Client: What surface of the target does this nanobody cover?

Consultant: A patch of loops, helical segments and a little strand on a cupin type-2 domain-containing protein from leotiomyceta. All structures and outcomes here come from comparing computed models, not from measurement.

Client: The target sequence is: MSPQTSTIEPIDDDVELGPGRDIPTDGIPVNFVPAKAGDIIKLGLITCRVLEDGSRTDNRIGAAEFTLPPKLKGPPAHWHEMHDETFLTTKGTIRYHLPKADGTEDIIDAHEGDYVTVPTRAPHTFSNPTDQEVKFFNTYTPAYYINYFKLLGTYVQEGRPISDKEHLDAMSNYATLRVPKKYLEKKDK

The starting nanobody is: DVQLVESGGGVVQPGGSLRLSCVASGYTFGLQIYGWYRQAPGKEREKVAHIIRSDVTLYADSAKGRFTISRDESKNTVYLQMNSLRPEDTAAYYCRAIDYRTGKFYWGQGTLVTVSS

The two are predicted to dock like this:
Amino acid sequence: MSPQTSTIEPIDDDVELGPGRDIPTDGIPVNFVPAKAGDIIKLGLITCRVLEDGSRTDNRIGAAEFTLPPKLKGPPAHWHEMHDETFLTTKGTIRYHLPKADGTEDIIDAHEGDYVTVPTRAPHTFSNPTDQEVKFFNTYTPAYYINYFKLLGTYVQEGRPISDKEHLDAMSNYATLRVPKKYLEKKDK
Amino acid sequence: DVQLVESGGGVVQPGGSLRLSCVASGYTFGLQIYGWYRQAPGKEREKVAHIIRSDVTLYADSAKGRFTISRDESKNTVYLQMNSLRPEDTAAYYCRAIDYRTGKFYWGQGTLVTVSS
């Protein structure tokens, strides 16, 4: 008979379910990416392991694992206009820098298991100030933004020098804007 | 099957004004990142202005203060208002849209702007 749970009872198997309860017949495969697999993009000293580029989910989910070396200053502070981004720390501790309009910033240190949601229009960047390698699982909804990392990877692979103007132009194609220097607290860079 | 059609180009004297239009047709639901680009003879295509949705605008240095990008969502149309035109603004002007759901880029055919006496 049913287990002695005091809060939740399982649904009785005899309950008739309405239309739409049958297993889908579309044959949609579940995609499995083992820990040492995935498409690797080198972004200088940063490694981006692409887990889902959106092609299997009609561009709804993009996902990658990032590996940051010790003592890494991250990308320039920025925000996104067209996607939400999430971070789950899987190794080490990651420091998030959250600039504000008054020129100050909030700091969050995210340890293994900690989760950060960056909604659209939230200014942010991250760094690894520690002497250990760190990793995080990163998602983008919708997935389009992951193509920016693919583009950056081609620049690095080809050894192309790119100007700050070229960087800003590329960022804008992915609805990503750099925080103007006047809002950044660092006087010594 | 998205199409972008530019119009409004022409010949204008220095100091004059033109308004370019870019009408999007087809399945336009995801088109939320628009830009105007230009290409002068013998030069590479360069960004002039971007608009994200209808409210976030970005301009190349050469366009700041003289050009204004805007979007009328009800007409599926993006505009480039060009004031104080100079001979160096002479170029073919192209509209570009990005579908943020599919990641596809769409380009218009271009419209020619000539600034001369």
């Amino acid at each position: 008979m049913s287990p002695q749970t005091s809060t939740i009872e399982p649904i009785d198997d005899d309950v008739e379910l309405g239309p739409g309860r049958d297993i889908p017949t579309d044959g949609i495969p579940v995609n499995f990416v083992p820990a040492k697999a995935g498409d690797i993009i080198k972004l200088g000293l940063i490694t981006c392991r692409v887990l889902e580029d959106g092609s299997r989910t009609d561009n709804r989910i993009g996902a990658a694992e990032f590996t940051l070396p010790p003592k890494l200053k991250g990308p320039p502070a920025h925000w996104h206009e067209m996607h939400d981004e999430t971070f789950l720390t899987t190794k080490g501790t990651i420091r998030y820098h959250l600039p504000k309009a008054d020129g100050t910033e909030d700091i969050i240190d995210a340890h293994e298991g900690d989760y950060v949601t960056v909604p659209t229009r939230a200014p942010h960047t991250f760094s690894n100030p520690t002497d250990q390698e760190v990793k995080f699982f990163n998602t983008y909804t919708p997935a389009y933004y992951i193509n920016y990392f693919k583009l950056l990877g081609t620049y690095v692979q080809e050894g192309r020098p790119i100007s700050d103007k070229e960087h800003l132009d590329a960022m804008s194609n992915y609805a990503t804007l750099r925080v103007p220097k006047k809002y950044l607290e660092k006087k010594d860079k | 099957d998205v199409q972008l059609v530019e119009s409004g180009g022409g010949v204008v004297q220095p100091g004059g004004s033109l308004r370019l239009s870019c009408v999007a047709s087809g399945y336009t639901f995801g088109l939320q990142i628009y830009g105007w680009y230009r290409q002068a003879p013998g030069k590479e295509r360069e960004k002039v202005a971007h608009i994200i949705r209808s409210d976030v605008t970005l301009y190349a240095d050469s366009a700041k203060g003289r050009f204004t990008i805007s979007r009328d969502e009800s007409k599926n149309t993006v505009y480039l208002q060009m004031n104080s035109l100079r001979p160096e603004d002479t170029a073919a002007y192209y509209c570009r849209a990005i579908d943020y759901r599919t990641g596809k880029f769409y380009w218009g055919q271009g419209t020619l702007v000539t600034v001369s006496s």

Numbering runs sequentially along each chain, with no antibody scheme. What does the binder change Leu31Met do in CDR1?

Consultant: Leu31 has no stable contact with the target. With methionine, predicted binding is improved, and this becomes the baseline, the design that later steps build on. Met31 rests against target Pro142, and binder Ile33 gains target Met82 and Asn173, though some contacts elsewhere are lost. The flexible side chain probably reaches this nonpolar patch more easily.

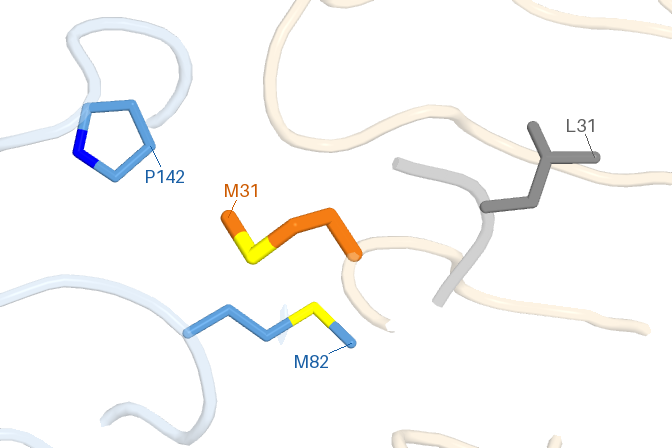
Leu31Met near target Met82 and Pro142, with the old binder laid onto the new pose (old side chain gray, new orange, target blue). In every panel, a dashed line is a polar contact in that particular model; the text follows the consensus of the predictions, so the two can differ.

Client: What about Gln32Phe with Val56Ile?

Consultant: Gln32 in CDR1 grazes target Met82, while Val56 in CDR2 lies against target Leu177. The pair improves predicted binding and joins the baseline. Phe32 still only grazes Met82, but Ile56 now spans target Glu81 and Leu177. Its extra carbon may help, although neither change is tested alone.

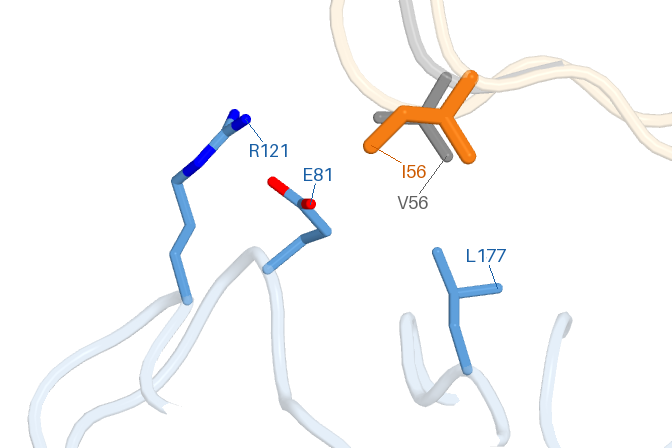
Val56Ile beside target Glu81, Arg121 and Leu177.

Client: And Met31Phe with Ile33Tyr?

Consultant: In the baseline, Met31 touches target Met82 and Pro142, and Ile33 nestles among target Met82, Asn173, Tyr174 and Ala175. Predicted binding is greatly reduced, and no reliable binding arrangement emerges. The rings may crowd this part of CDR1, but either could be responsible.

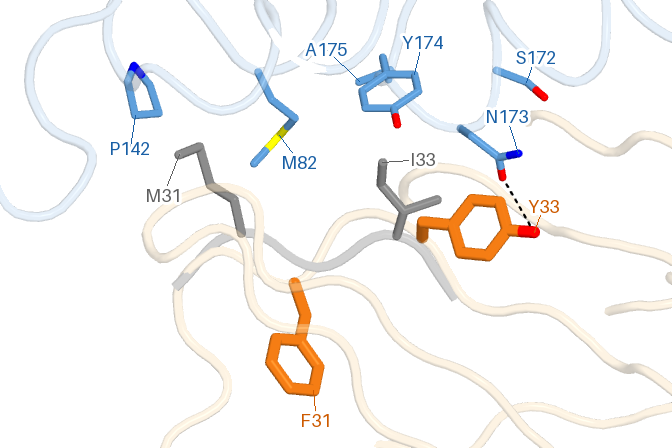
Met31Phe and Ile33Tyr with target Met82, Pro142 and Ser172 to Ala175.

Client: In CDR3, how do Ile98Leu and Tyr100Leu fare together?

Consultant: Ile98 contacts target Tyr144 and Asn173. Tyr100 sits among target Met82, His83, Pro142, Tyr144, Tyr174 and Ala175, hydrogen bonding to His83 and the Tyr174 backbone. This step sharply reduces predicted binding and leaves the binder's placement uncertain. Leucine cannot supply tyrosine's ring or hydroxyl, which plausibly contributes.

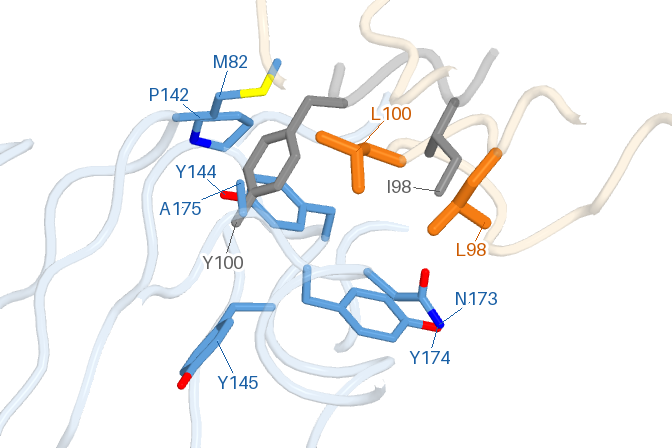
Ile98Leu and Tyr100Leu near target Met82, Pro142, Tyr144 and Asn173.

Client: What happens with Arg53Gly in CDR2?

Consultant: Arg53 forms a salt bridge with target Glu81 but lies near the like-charged target Arg121. Predicted binding is essentially unchanged, so the baseline keeps arginine. Gly53 merely brushes target Met82. Losing an attraction and a repulsion together may even out.

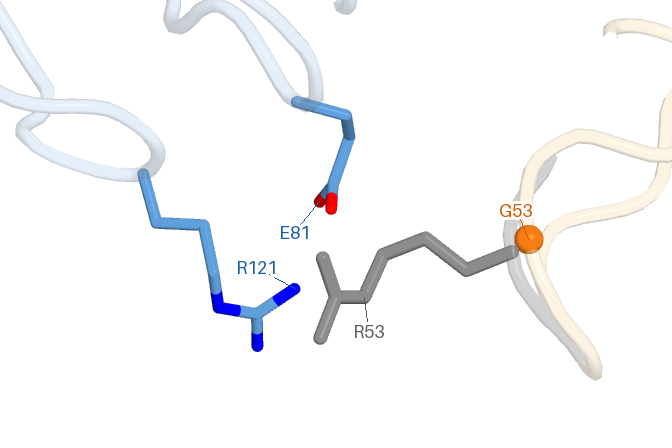
Arg53Gly beside target Glu81 and Arg121.

Client: And Thr102Gln in CDR3?

Consultant: Thr102 makes only glancing contact with target Asn59. The change leaves predicted binding about the same and is not kept. Gln102 hydrogen bonds to Asn59 through its own backbone, so the side chain may matter little.

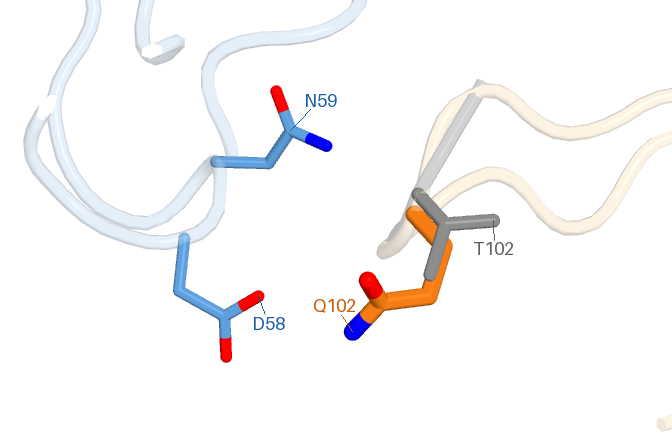
Thr102Gln near target Asp58 and Asn59.

Client: What comes of Arg53Glu with Tyr100Asp?

Consultant: Arg53 pairs with target Glu81, and Tyr100 fills the pocket by target His83. Predicted binding is strongly reduced, with no dependable model of the complex. Glu53 could repel Glu81, and Asp100 would put a charge in largely nonpolar surroundings, but their effects cannot be separated.

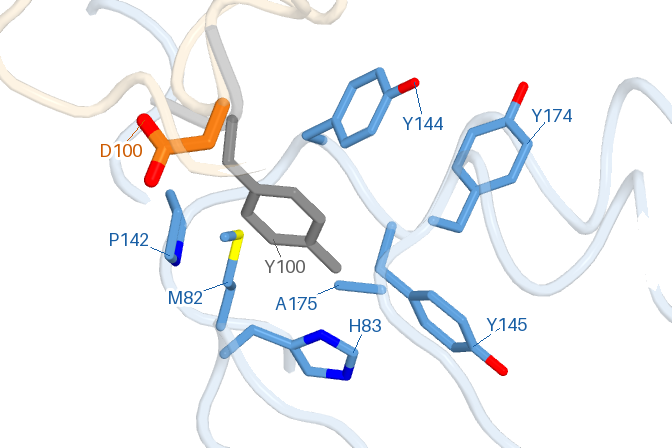
Tyr100Asp, laid onto the earlier design's pose, among target Met82, His83, Pro142 and Tyr174.

Client: How about Met31Ile with Ile56Leu?

Consultant: Met31 lies against target Met82 and Pro142, and Ile56 against target Glu81 and Leu177. Here predicted binding is reduced. Ile31 holds no lasting contact, while Leu56 keeps both partners. That suggests lost reach at position 31, without clearing Leu56.

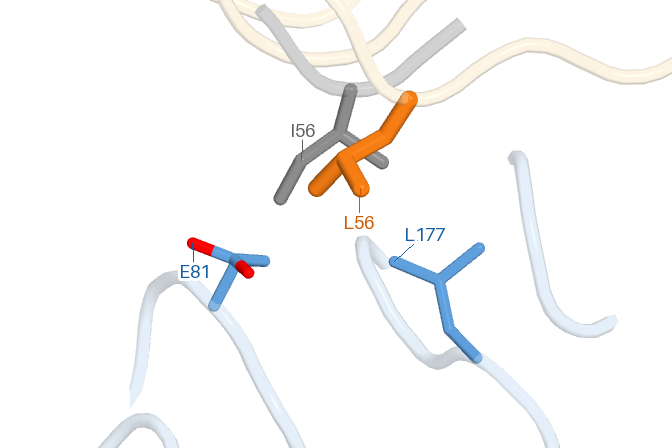
Ile56Leu with target Glu81 and Leu177.

Client: What does Tyr100Leu do alone?

Consultant: Tyr100 provides broad packing plus hydrogen bonds to target His83 and Tyr174. Without it, predicted binding is greatly reduced. Leu100 retains only target Met82 and Tyr144. This isolates position 100 and suggests that a smaller, purely hydrophobic side chain cannot satisfy the pocket.

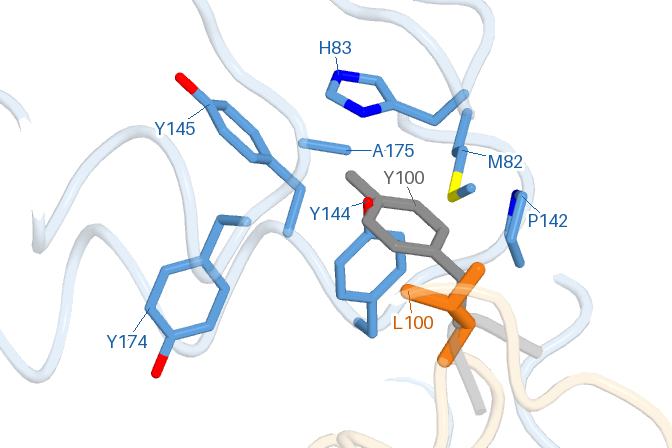
Tyr100Leu among target Met82, His83, Tyr144 and Tyr174.

Client: And Phe32Tyr?

Consultant: Phe32 just skims target Met82. Predicted binding is effectively unchanged, and phenylalanine stays. Tyr32 skims the same residue, so its hydroxyl apparently finds nothing useful to do.

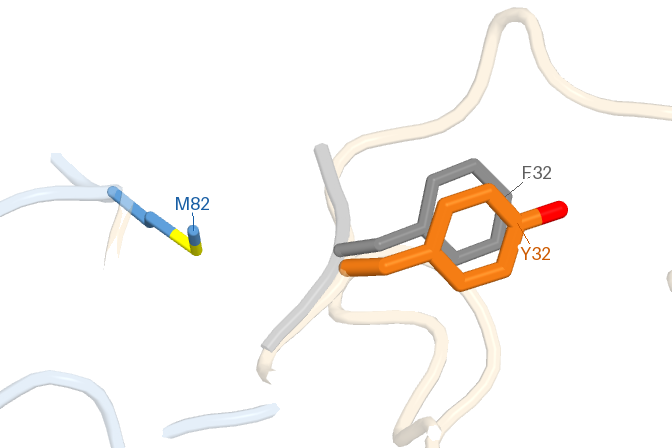
Phe32Tyr beside target Met82.

Client: What follows from Ile56Glu with Ile98Thr?

Consultant: Ile56 covers target Glu81 and Leu177, and Ile98 meets target Tyr144 and Asn173. The result is much reduced predicted binding. Glu56 keeps only Leu177, and Thr98 hardly reaches Tyr144. Binder Ile33 also loses target Asn173, Tyr174 and Ala175, despite gains elsewhere. Repulsion from Glu81 and poorer nonpolar packing are both plausible causes.

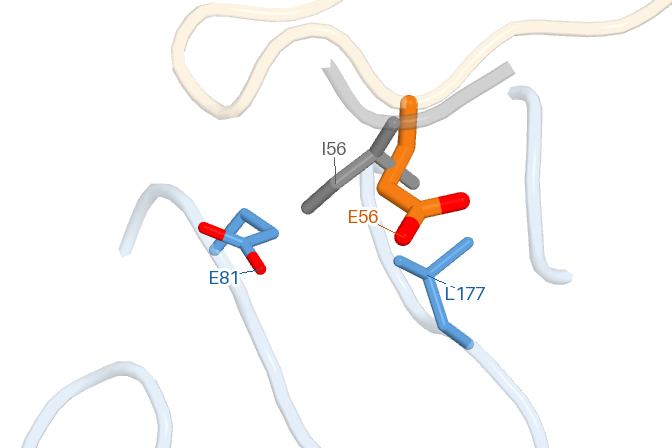
Ile56Glu with target Glu81 and Leu177.

Client: What about Tyr100Trp with Gly103Asp?

Consultant: Tyr100 occupies its pocket by target His83, while Gly103, also in CDR3, lightly touches target Tyr144. Predicted binding is sharply reduced, and the binder cannot be placed with confidence. Tryptophan may be too bulky, or aspartate may disturb the loop.

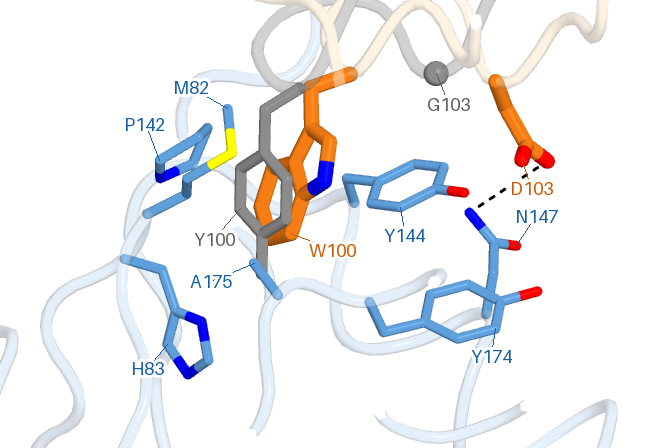
Tyr100Trp and Gly103Asp near target His83, Tyr144, Asn147 and Tyr174.

Client: And Ile33Leu with Arg53Phe?

Consultant: Ile33 fits against target Met82 and Asn173 to Ala175, and Arg53 pairs with target Glu81. Together the changes greatly reduce predicted binding, leaving no trustworthy contacts to inspect. Since position 53 tolerates glycine, the lost salt bridge alone is an unlikely cause. Leucine's different branching or phenylalanine's bulk may be responsible.

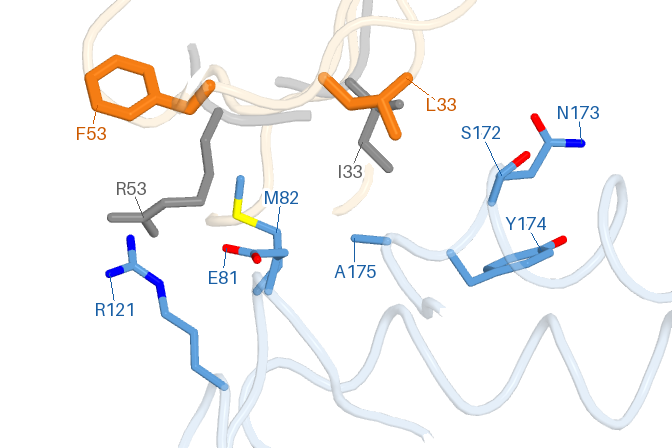
Ile33Leu and Arg53Phe with target Glu81, Met82, Arg121 and Asn173.

Client: What does Leu58Gly do in CDR2?

Consultant: Leu58 leans on target Ser172 and Leu177. Predicted binding is improved, and Gly58 enters the baseline, though it makes no stable contact itself. Binder Lys47 now hydrogen bonds to Ser172 and loses packing against target Asp169, while binder His50 trades its Ser172 hydrogen bond for packing. Removing the side chain may let these neighbors settle better.

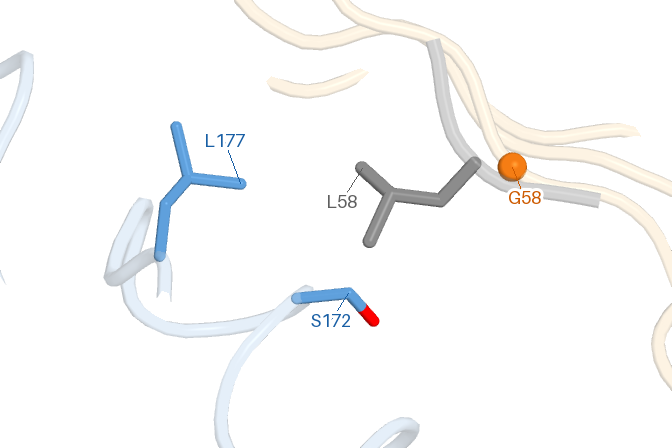
Leu58Gly near target Ser172 and Leu177.

Client: How does Ile56Leu fare with Tyr100Phe?

Consultant: Ile56 touches target Glu81 and Leu177, and Tyr100 hydrogen bonds to target His83 and the Tyr174 backbone. Predicted binding is strongly reduced. Leu56 keeps its partners, and Phe100 keeps the ring's packing, adding target Tyr145, but the hydrogen bonds vanish. The missing hydroxyl is the likelier cause, though Leu56 also appears in an earlier setback and may contribute.

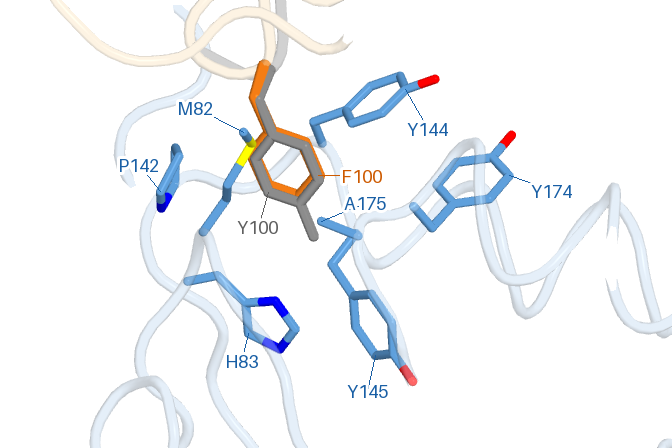
Tyr100Phe among target His83, Tyr144, Tyr145 and Tyr174.

Client: What does Arg53Gly do on this baseline?

Consultant: Arg53 now has both a salt bridge to target Glu81 and a hydrogen bond to its backbone. Predicted binding is again about unchanged, so arginine remains. Gly53 only brushes target Met82, and the contacts do not explain why the loss costs so little.

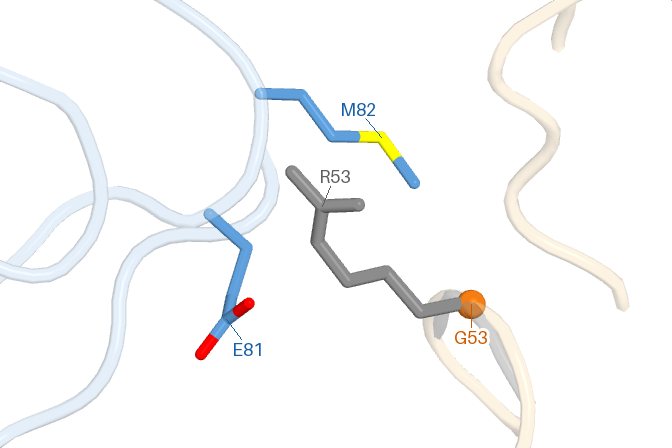
Arg53Gly beside target Glu81 and Met82.

Client: And Ile33Trp?

Consultant: Ile33 sits against target Met82, Asn173 and Ala175. This single change greatly reduces predicted binding, and no credible bound arrangement appears. The space is probably too tight for tryptophan's double ring.

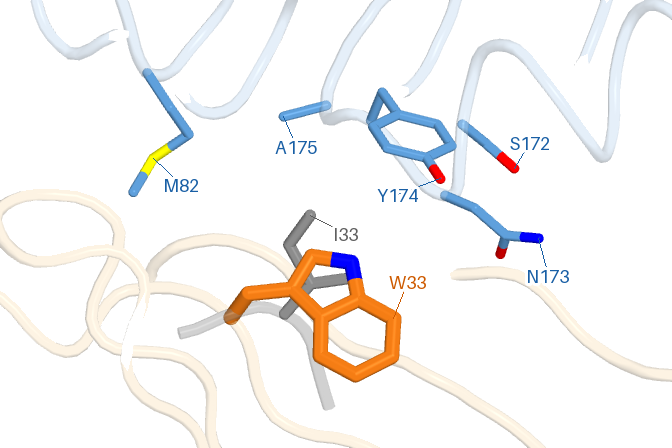
Ile33Trp with target Met82 and Ser172 to Ala175.

Client: Which design comes out best overall?

Consultant: The one carrying Leu31Met, Gln32Phe, Val56Ile and Leu58Gly. Its predicted binding is greatly improved over the start, with moderate confidence in the modelled interface.

Its sequence is: DVQLVESGGGVVQPGGSLRLSCVASGYTFGMFIYGWYRQAPGKEREKVAHIIRSDITGYADSAKGRFTISRDESKNTVYLQMNSLRPEDTAAYYCRAIDYRTGKFYWGQGTLVTVSS

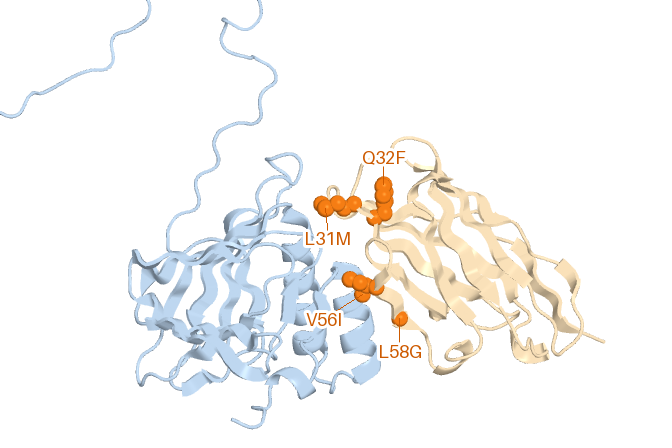
The whole final complex, with the target pale blue, the binder pale orange and side chains that differ from the start as orange spheres.

Client: So what does this target want from a binder?

Consultant: The predictions favor tyrosine at binder position 100, with its ring in the pocket and its hydroxyl reaching target His83 and the Tyr174 backbone. Around it they favor medium-sized nonpolar side chains: Met31 on target Met82 and Pro142, Ile33 on target Met82, Asn173 and Ala175, Ile56 on target Glu81 and Leu177, and Ile98 on target Tyr144 and Asn173. The evidence for positions 56 and 98 comes only from paired changes.

Glycine is preferred to leucine at 58. In the model, binder Lys47 bonds to target Asp169 and Ser172, and binder Arg96 to target Asn173, though neither is varied. The binder tolerates tyrosine at 32, glycine at 53 and glutamine at 102. The predictions argue against replacing Tyr100 or putting a large ring at 33 and, less certainly, against acidic side chains facing target Glu81.